The starting design was a 94-residue helical minibinder that lay against a PAS domain-containing protein from Ferrovibrio sp., mainly through its second and fourth helices. Both the structures and the binding effects described here were calculated, with nothing measured at the bench.

Target: MKLEKPILQQLQAYWEDKRGDRPYPGREDIDPLELRFIIGHLILVDIEPTPLRFRYRLFGTAIAQRQGFDMTGKYLDQHPWPDLAEMARQTYCEVMATSKPTLIRRHGLVSDGYVDHQSLILPLGHSQVDMIMAGVAFTPAAERHLS

Starting binder: FSIEELRKKFKEKIEEGKKKEKPSDPEKTILFMYASMLIEKLAKEGKYDEIREILKKIKDNLNKKTARQILRHMRKKLGPEDEEVDKIIEEVLQ

This is the structural model for those sequences.
Amino acid sequence: MKLEKPILQQLQAYWEDKRGDRPYPGREDIDPLELRFIIGHLILVDIEPTPLRFRYRLFGTAIAQRQGFDMTGKYLDQHPWPDLAEMARQTYCEVMATSKPTLIRRHGLVSDGYVDHQSLILPLGHSQVDMIMAGVAFTPAAERHLS
Amino acid sequence: FSIEELRKKFKEKIEEGKKKEKPSDPEKTILFMYASMLIEKLAKEGKYDEIREILKKIKDNLNKKTARQILRHMRKKLGPEDEEVDKIIEEVLQ
Repeated sequence: MKLEKPILQQLQAYWEDKRGDRPYPGREDIDPLELRFIIGHLILVDIEPTPLRFRYRLFGTAIAQRQGFDMTGKYLDQHPWPDLAEMARQTYCEVMATSKPTLIRRHGLVSDGYVDHQSLILPLGHSQVDMIMAGVAFTPAAERHLS
Repeated sequence: FSIEELRKKFKEKIEEGKKKEKPSDPEKTILFMYASMLIEKLAKEGKYDEIREILKKIKDNLNKKTARQILRHMRKKLGPEDEEVDKIIEEVLQ
């Protein structure tokens, strides 16, 4: 799976720089001002361990506008779209288990057309993954066939 | 970030927000992030008087539409975590 979006490439480079030799950076290594370039397309998820729950700390405004709802402050299990919520849960659990970046590509019907989007899902933590940082980039589906 | 670092970052963003009639979405989000992080740490130390002052600074130093948007967004994140913070945000929004 290839990371094609420049904005996500920039996010990956930021994450790599902040982690150094560690498997992932801590939440204290991440500065919202330094992420200005992507912050409207950024999701931050706090991981609560017992019971395992995912709670949105940041739900980027561009993402909220595209999806039609804002998950800020809400738990993933409160998501209005259960299929998307289950898919997200599986992805977050995979990142927790592997401690490695995961790239997801999805095609969805939005408005009058399909929207191709890539999501780069990144672990944050200290002794274990305790936060997920995701960047979401959109491409109109029509552009897929021209590349 | 420490509380002291977050106080500085929040103060800087408030001063920037005073100068703008219509701040961009990234600018509002960054302020929201710093303020929320600061309030979370202050709540753990029981410093609710300072939390009230921070929320009043948002209300009083930004245009009314921007302040309301940020305060409502902060309530979504912070209110469920701390009932006293929720009450303070509600009072500031009135």

Residues below belong to the binder unless marked as the target's. On helix 2, I30, M33 and Y34 covered a nonpolar patch around target P32, L33 and L58, flanked by salt bridges from E27 to target R36 and from E40 to target R57. Helix 4 reached target R55, R57 and T72, while F1 and K9 met target D31. Each step was made on the parent sequence, meaning the best design up to then, and judged against it.

The first step was P26D, at a proline early in helix 2 that rested against target R36 and I39. The target was predicted to be bound far worse than by the parent sequence, and no reliable pose emerged. Losing the ring's packing or rigidity may have been too costly in this background.

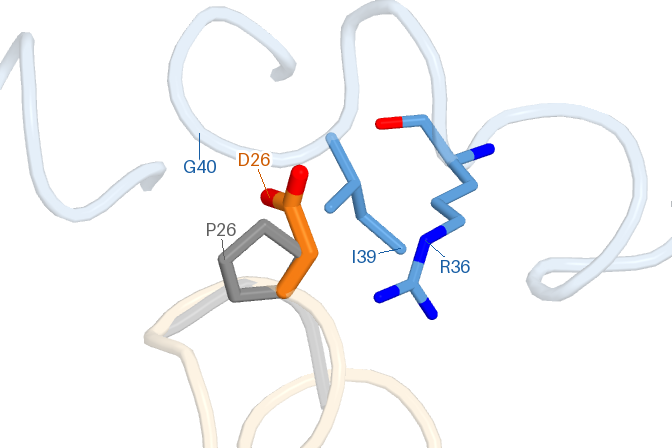
P26D overlaid on the parent pose near target R36, I39 and G40, with the old side chain in gray, the new in orange and target residues in blue. Here and below, any dashes link polar atoms that lie close in one sampled model; the text follows the consensus of the predictions, so the two can differ.

Y34L replaced a tyrosine that hydrogen-bonded to target D31 and lay against target P32. With it applied, predicted binding was reduced. Leucine touched target P32 and L33 but lost the hydrogen bond, and K13 came close to the similarly charged target R36. The aromatic ring probably covered this patch better.

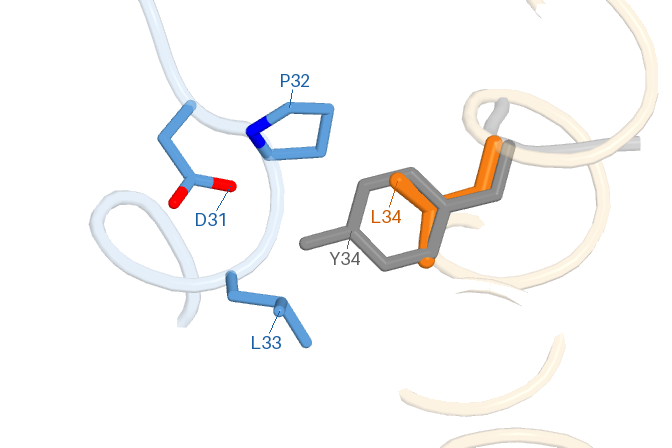
Y34L beside target D31, P32 and L33.

K13L changed a helix 1 lysine that only grazed target L33. The computed effect was a large reduction in binding, with no convincing placement of the binder. So marginal a contact did not explain the loss.

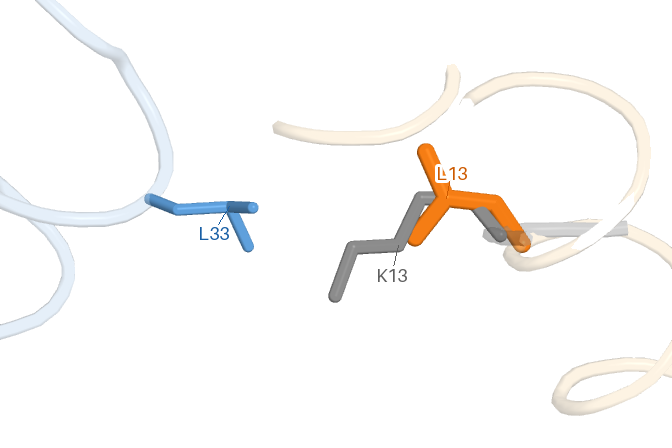
K13L beside target L33.

M33V shortened a methionine that packed against target P32 and L58. The target was expected to be bound worse than by the parent sequence. The binder took a different pose, with valine against target M87, suggesting that the original arrangement relied on methionine's reach.

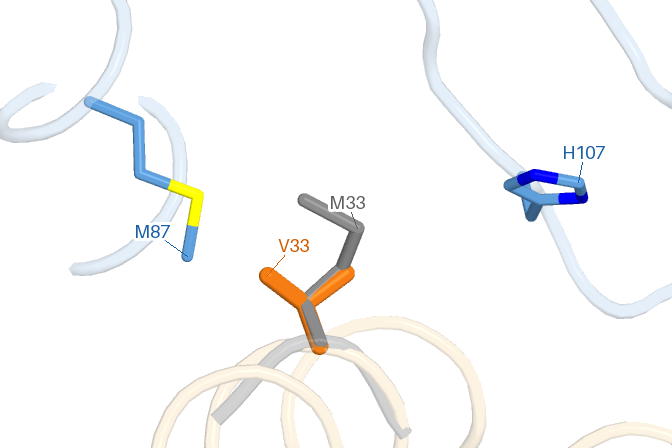
M33V near target M87 and H107, with the old binder overlaid on the new pose.

E27D trimmed the glutamate paired with target R36. Modelled binding was enhanced, and the substitution was carried forward. Aspartate kept the same salt bridge, so the contacts offered no clear explanation, though a shorter side chain may lose less freedom on pairing.

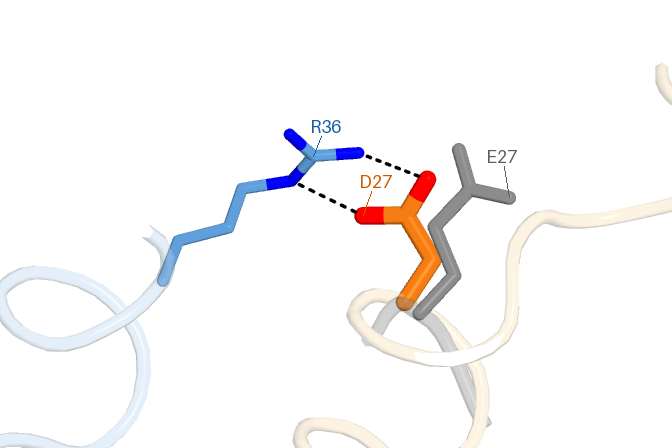
E27D beside target R36.

Next came M33E+Q69D. M33 now lay against target P32, R57 and L58, while Q69 on helix 4 had no lasting target contact. The predicted effect was a large reduction. E33 retained only target P32, and D69 stayed clear of the target. A carboxylate on a nonpolar patch was the likelier culprit, although the two were not tested separately.

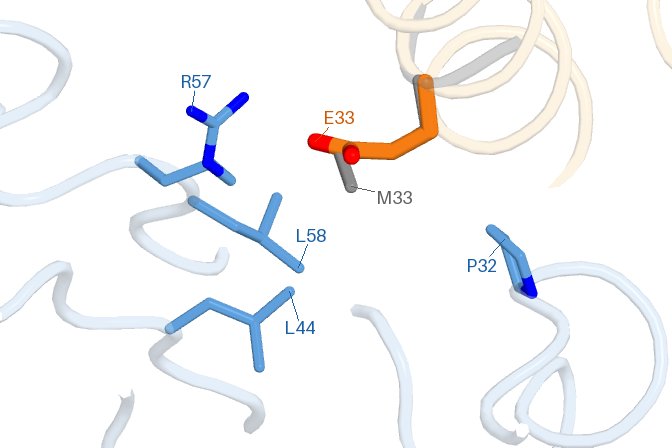
M33E among target P32, L44, R57 and L58.

M37K altered a helix 2 methionine in glancing contact with target P32. The target was predicted to be bound far worse, and the complex could not be modelled with confidence. A positive charge between the nonpolar patch and target R57 may have been unwelcome.

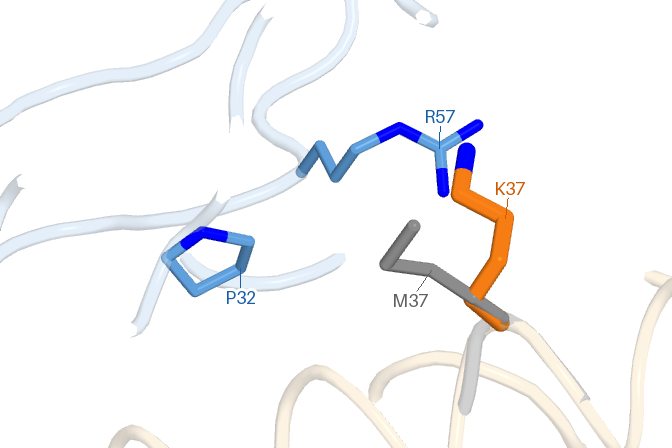
M37K overlaid on the parent pose near target P32 and R57.

Y34R+E40W+H73R changed the tyrosine on target D31 and P32, the glutamate paired with target R57, and a helix 4 histidine hydrogen-bonded to target D70 and T72. Expected binding fell sharply, leaving no dependable pose. Removing an acid and adding arginines plausibly suited this arginine-rich surface poorly, but no single substitution could be blamed.

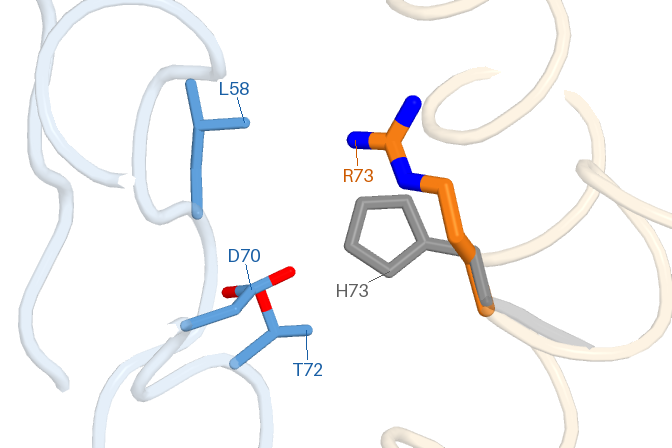
H73R overlaid on the parent pose near target L58, D70 and T72.

K13V+E40W+H73N again replaced the partners of target R57 and of target D70 and T72, along with the lysine skimming target L33. The computed effect was another large reduction. None of the new side chains held a lasting target contact, and K20 approached target R36, like charge to like. The lost polar interactions may have contributed.

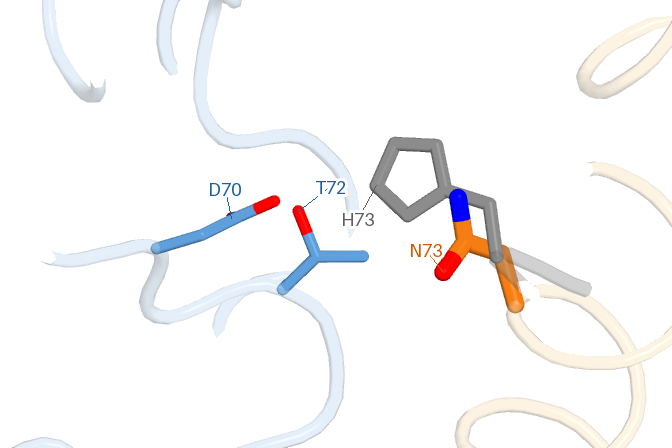
H73N beside target D70 and T72.

I30M+H73E+E81D involved the isoleucine nestled against target P32, L33 and R36, the histidine at target D70 and T72, and a glutamate paired with target R55. The target was predicted to be bound far worse, with no trustworthy pose. Altered packing at position 30 or an acid facing target D70 could have been responsible.

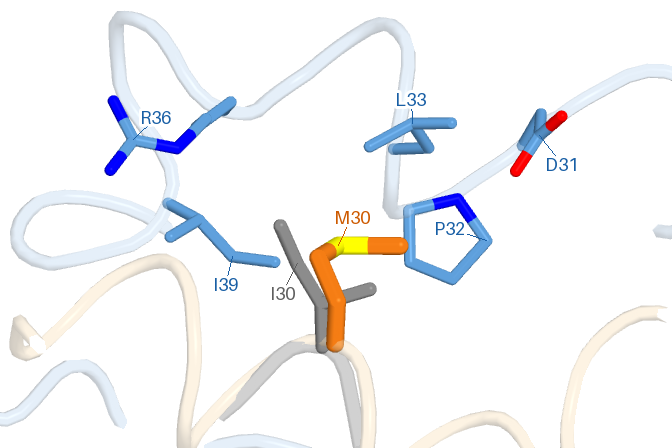
I30M overlaid on the parent pose near target D31, P32, L33, R36 and I39.

S24G+Y34V+E40A removed a loop serine hydrogen-bonded to target R36, the ring on target D31 and P32, and the acid facing target R57. Predicted binding was greatly reduced, and the binder found no clear position. Shrinking all three probably stripped away too much of the interface, though their shares were unknown.

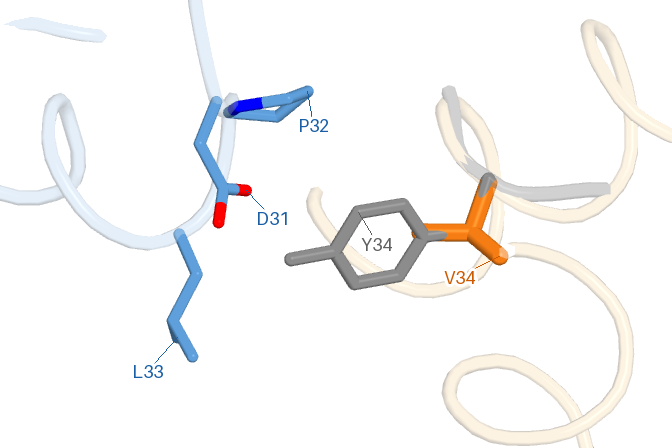
Y34V overlaid on the parent pose near target D31, P32 and L33.

K77E reversed the charge of a helix 4 lysine that made a backbone hydrogen bond to target R55 and packed against target R57, close to both positive charges. The computed effect was an improvement, and this became the parent sequence. Glutamate kept the hydrogen bond and packing while forming a salt bridge with target R57, so repulsion had apparently become attraction. Helix 2 also gained contacts, with F32 on target L58, M33 on target I39 and M37 on target P32.

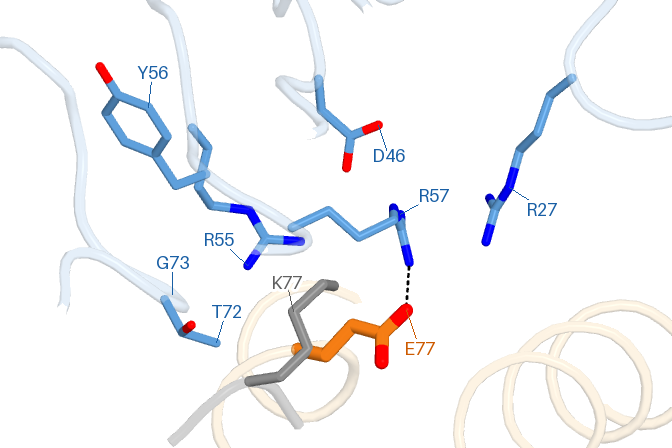
K77E among target R27, D46, R55, Y56, R57, T72 and G73.

In F1W+K13I+K41N, the original residues respectively rested on target D31, brushed target L33 and formed a salt bridge with target E28. The target was expected to be bound far worse. Tryptophan touched target E28 and D31, but I13 and N41 made no lasting contact, and K9 lost its bridge to target D31. Forfeiting charge pairs along this acidic edge may have mattered.

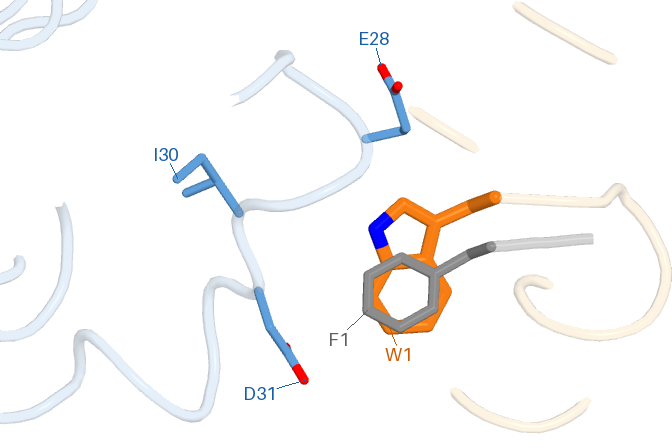
F1W beside target E28, I30 and D31.

E81I replaced a glutamate that now bridged target R55 and R57 but also sat near the acidic target D46. Predicted binding was roughly maintained, and the parent sequence stayed. Isoleucine hardly reached either arginine, so relief from repulsion perhaps offset the lost salt bridges.

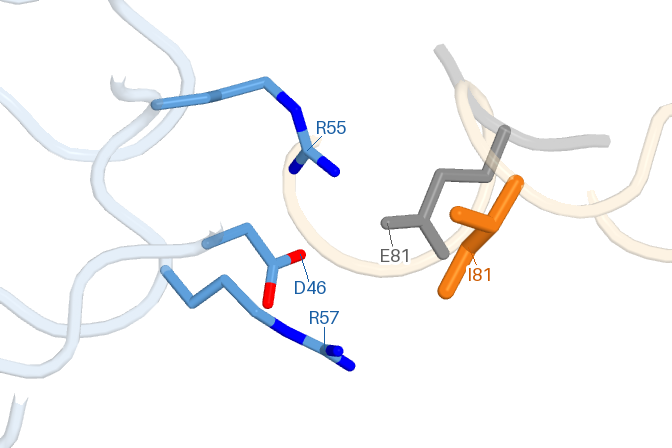
E81I beside target D46, R55 and R57.

F1M+P26D changed the phenylalanine on target D31 and the proline on target R36 and I39. The modelled effect was an improvement, and both were kept. M1 still touched target D31 and added a backbone-to-backbone hydrogen bond with target E28, while D26 lay against target I39. D25 reached target T61, and Y34 hydrogen-bonded to the backbone of target L33, although K9 let go of target D31. P26D alone had fared badly, so its effect seemed to depend on context, whether F1M or the acids acquired in between.

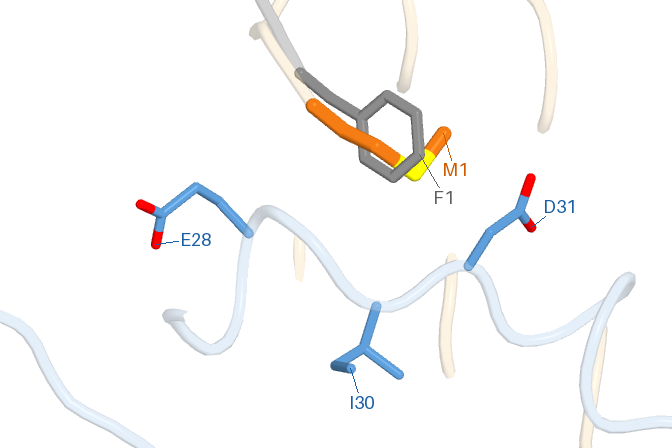
F1M beside target E28, I30 and D31.

K13Q+E81I+D86E combined changes to the lysine now packed on target L33, the glutamate among target D46, R55 and R57, and a helix 5 aspartate with no lasting target contact. The target was predicted to be bound better, and all three were carried forward. Q13 only brushed target L33, I81 packed on target R57, and E86 stayed off the interface. P80 met target R55 and K9 regained target D31, while E77 lost its backbone hydrogen bond. Glutamine may have helped by shedding charge while staying polar, but its role was not isolated, and E81I alone had been neutral earlier.

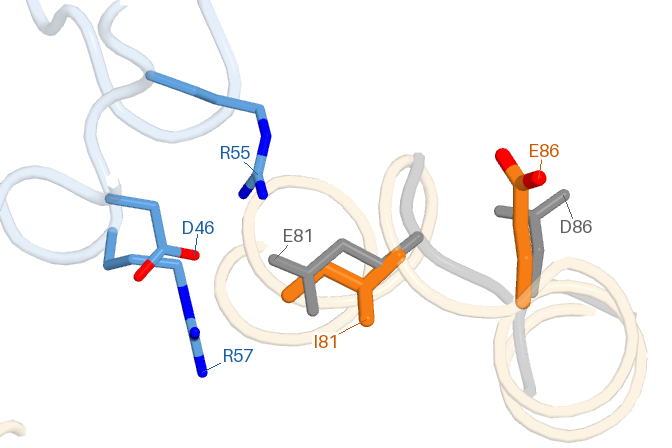
E81I and D86E, with target D46, R55 and R57.

D27E+Y34F lengthened the acid paired with target R36 and removed the hydroxyl from the tyrosine that packed across target D31, P32 and L33 and hydrogen-bonded to target D31 and L33. Expected binding was about maintained, so neither was adopted. E27 scarcely touched target R36, and F34 lay on target P32 and L33 without hydrogen bonds. Given the leucine result, the ring probably mattered more than its hydroxyl.

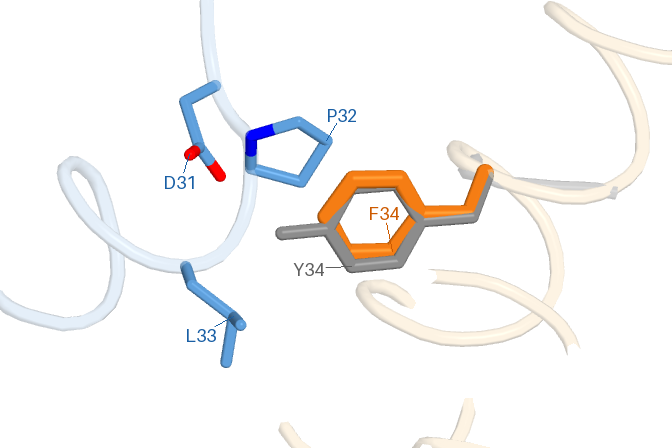
Y34F beside target D31, P32 and L33.

The best design overall carried F1M+K13Q+P26D+E27D+K77E+E81I+D86E. It was predicted to bind far better than the starting design, with a confidently modelled interface.

Final binder: MSIEELRKKFKEQIEEGKKKEKPSDDDKTILFMYASMLIEKLAKEGKYDEIREILKKIKDNLNKKTARQILRHMRKELGPIDEEVEKIIEEVLQ

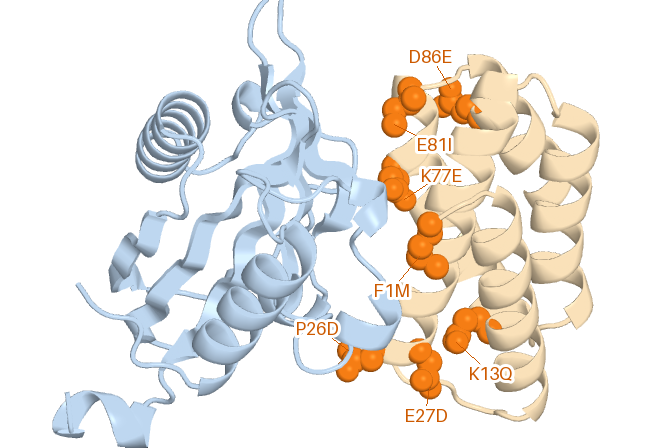
The final complex, with the target in pale blue, the binder in pale orange and side chains differing from the start as orange spheres.

The predictions favored a nonpolar center on helix 2, with I30, F32, a long M33, an uncharged M37 and an aromatic residue at 34 covering target P32, L33, I39 and L58. Around it they favored complementary charges: a short acid at 27 for target R36, and glutamates at 40 and 77 for target R27 and R57. The best design also kept K9 and K41 opposite target D31 and E28, and H73 against target T72, while position 81 tolerated either glutamate or isoleucine.

They disfavored valine at 33, aliphatic side chains at 13 or 34, and lysine at 37 or 77. Every variant that put a charge at 33 or replaced E40 or H73 also fared poorly, though always alongside other substitutions. Aspartate at 26 was favored only in combination, so it would need checking in any new background.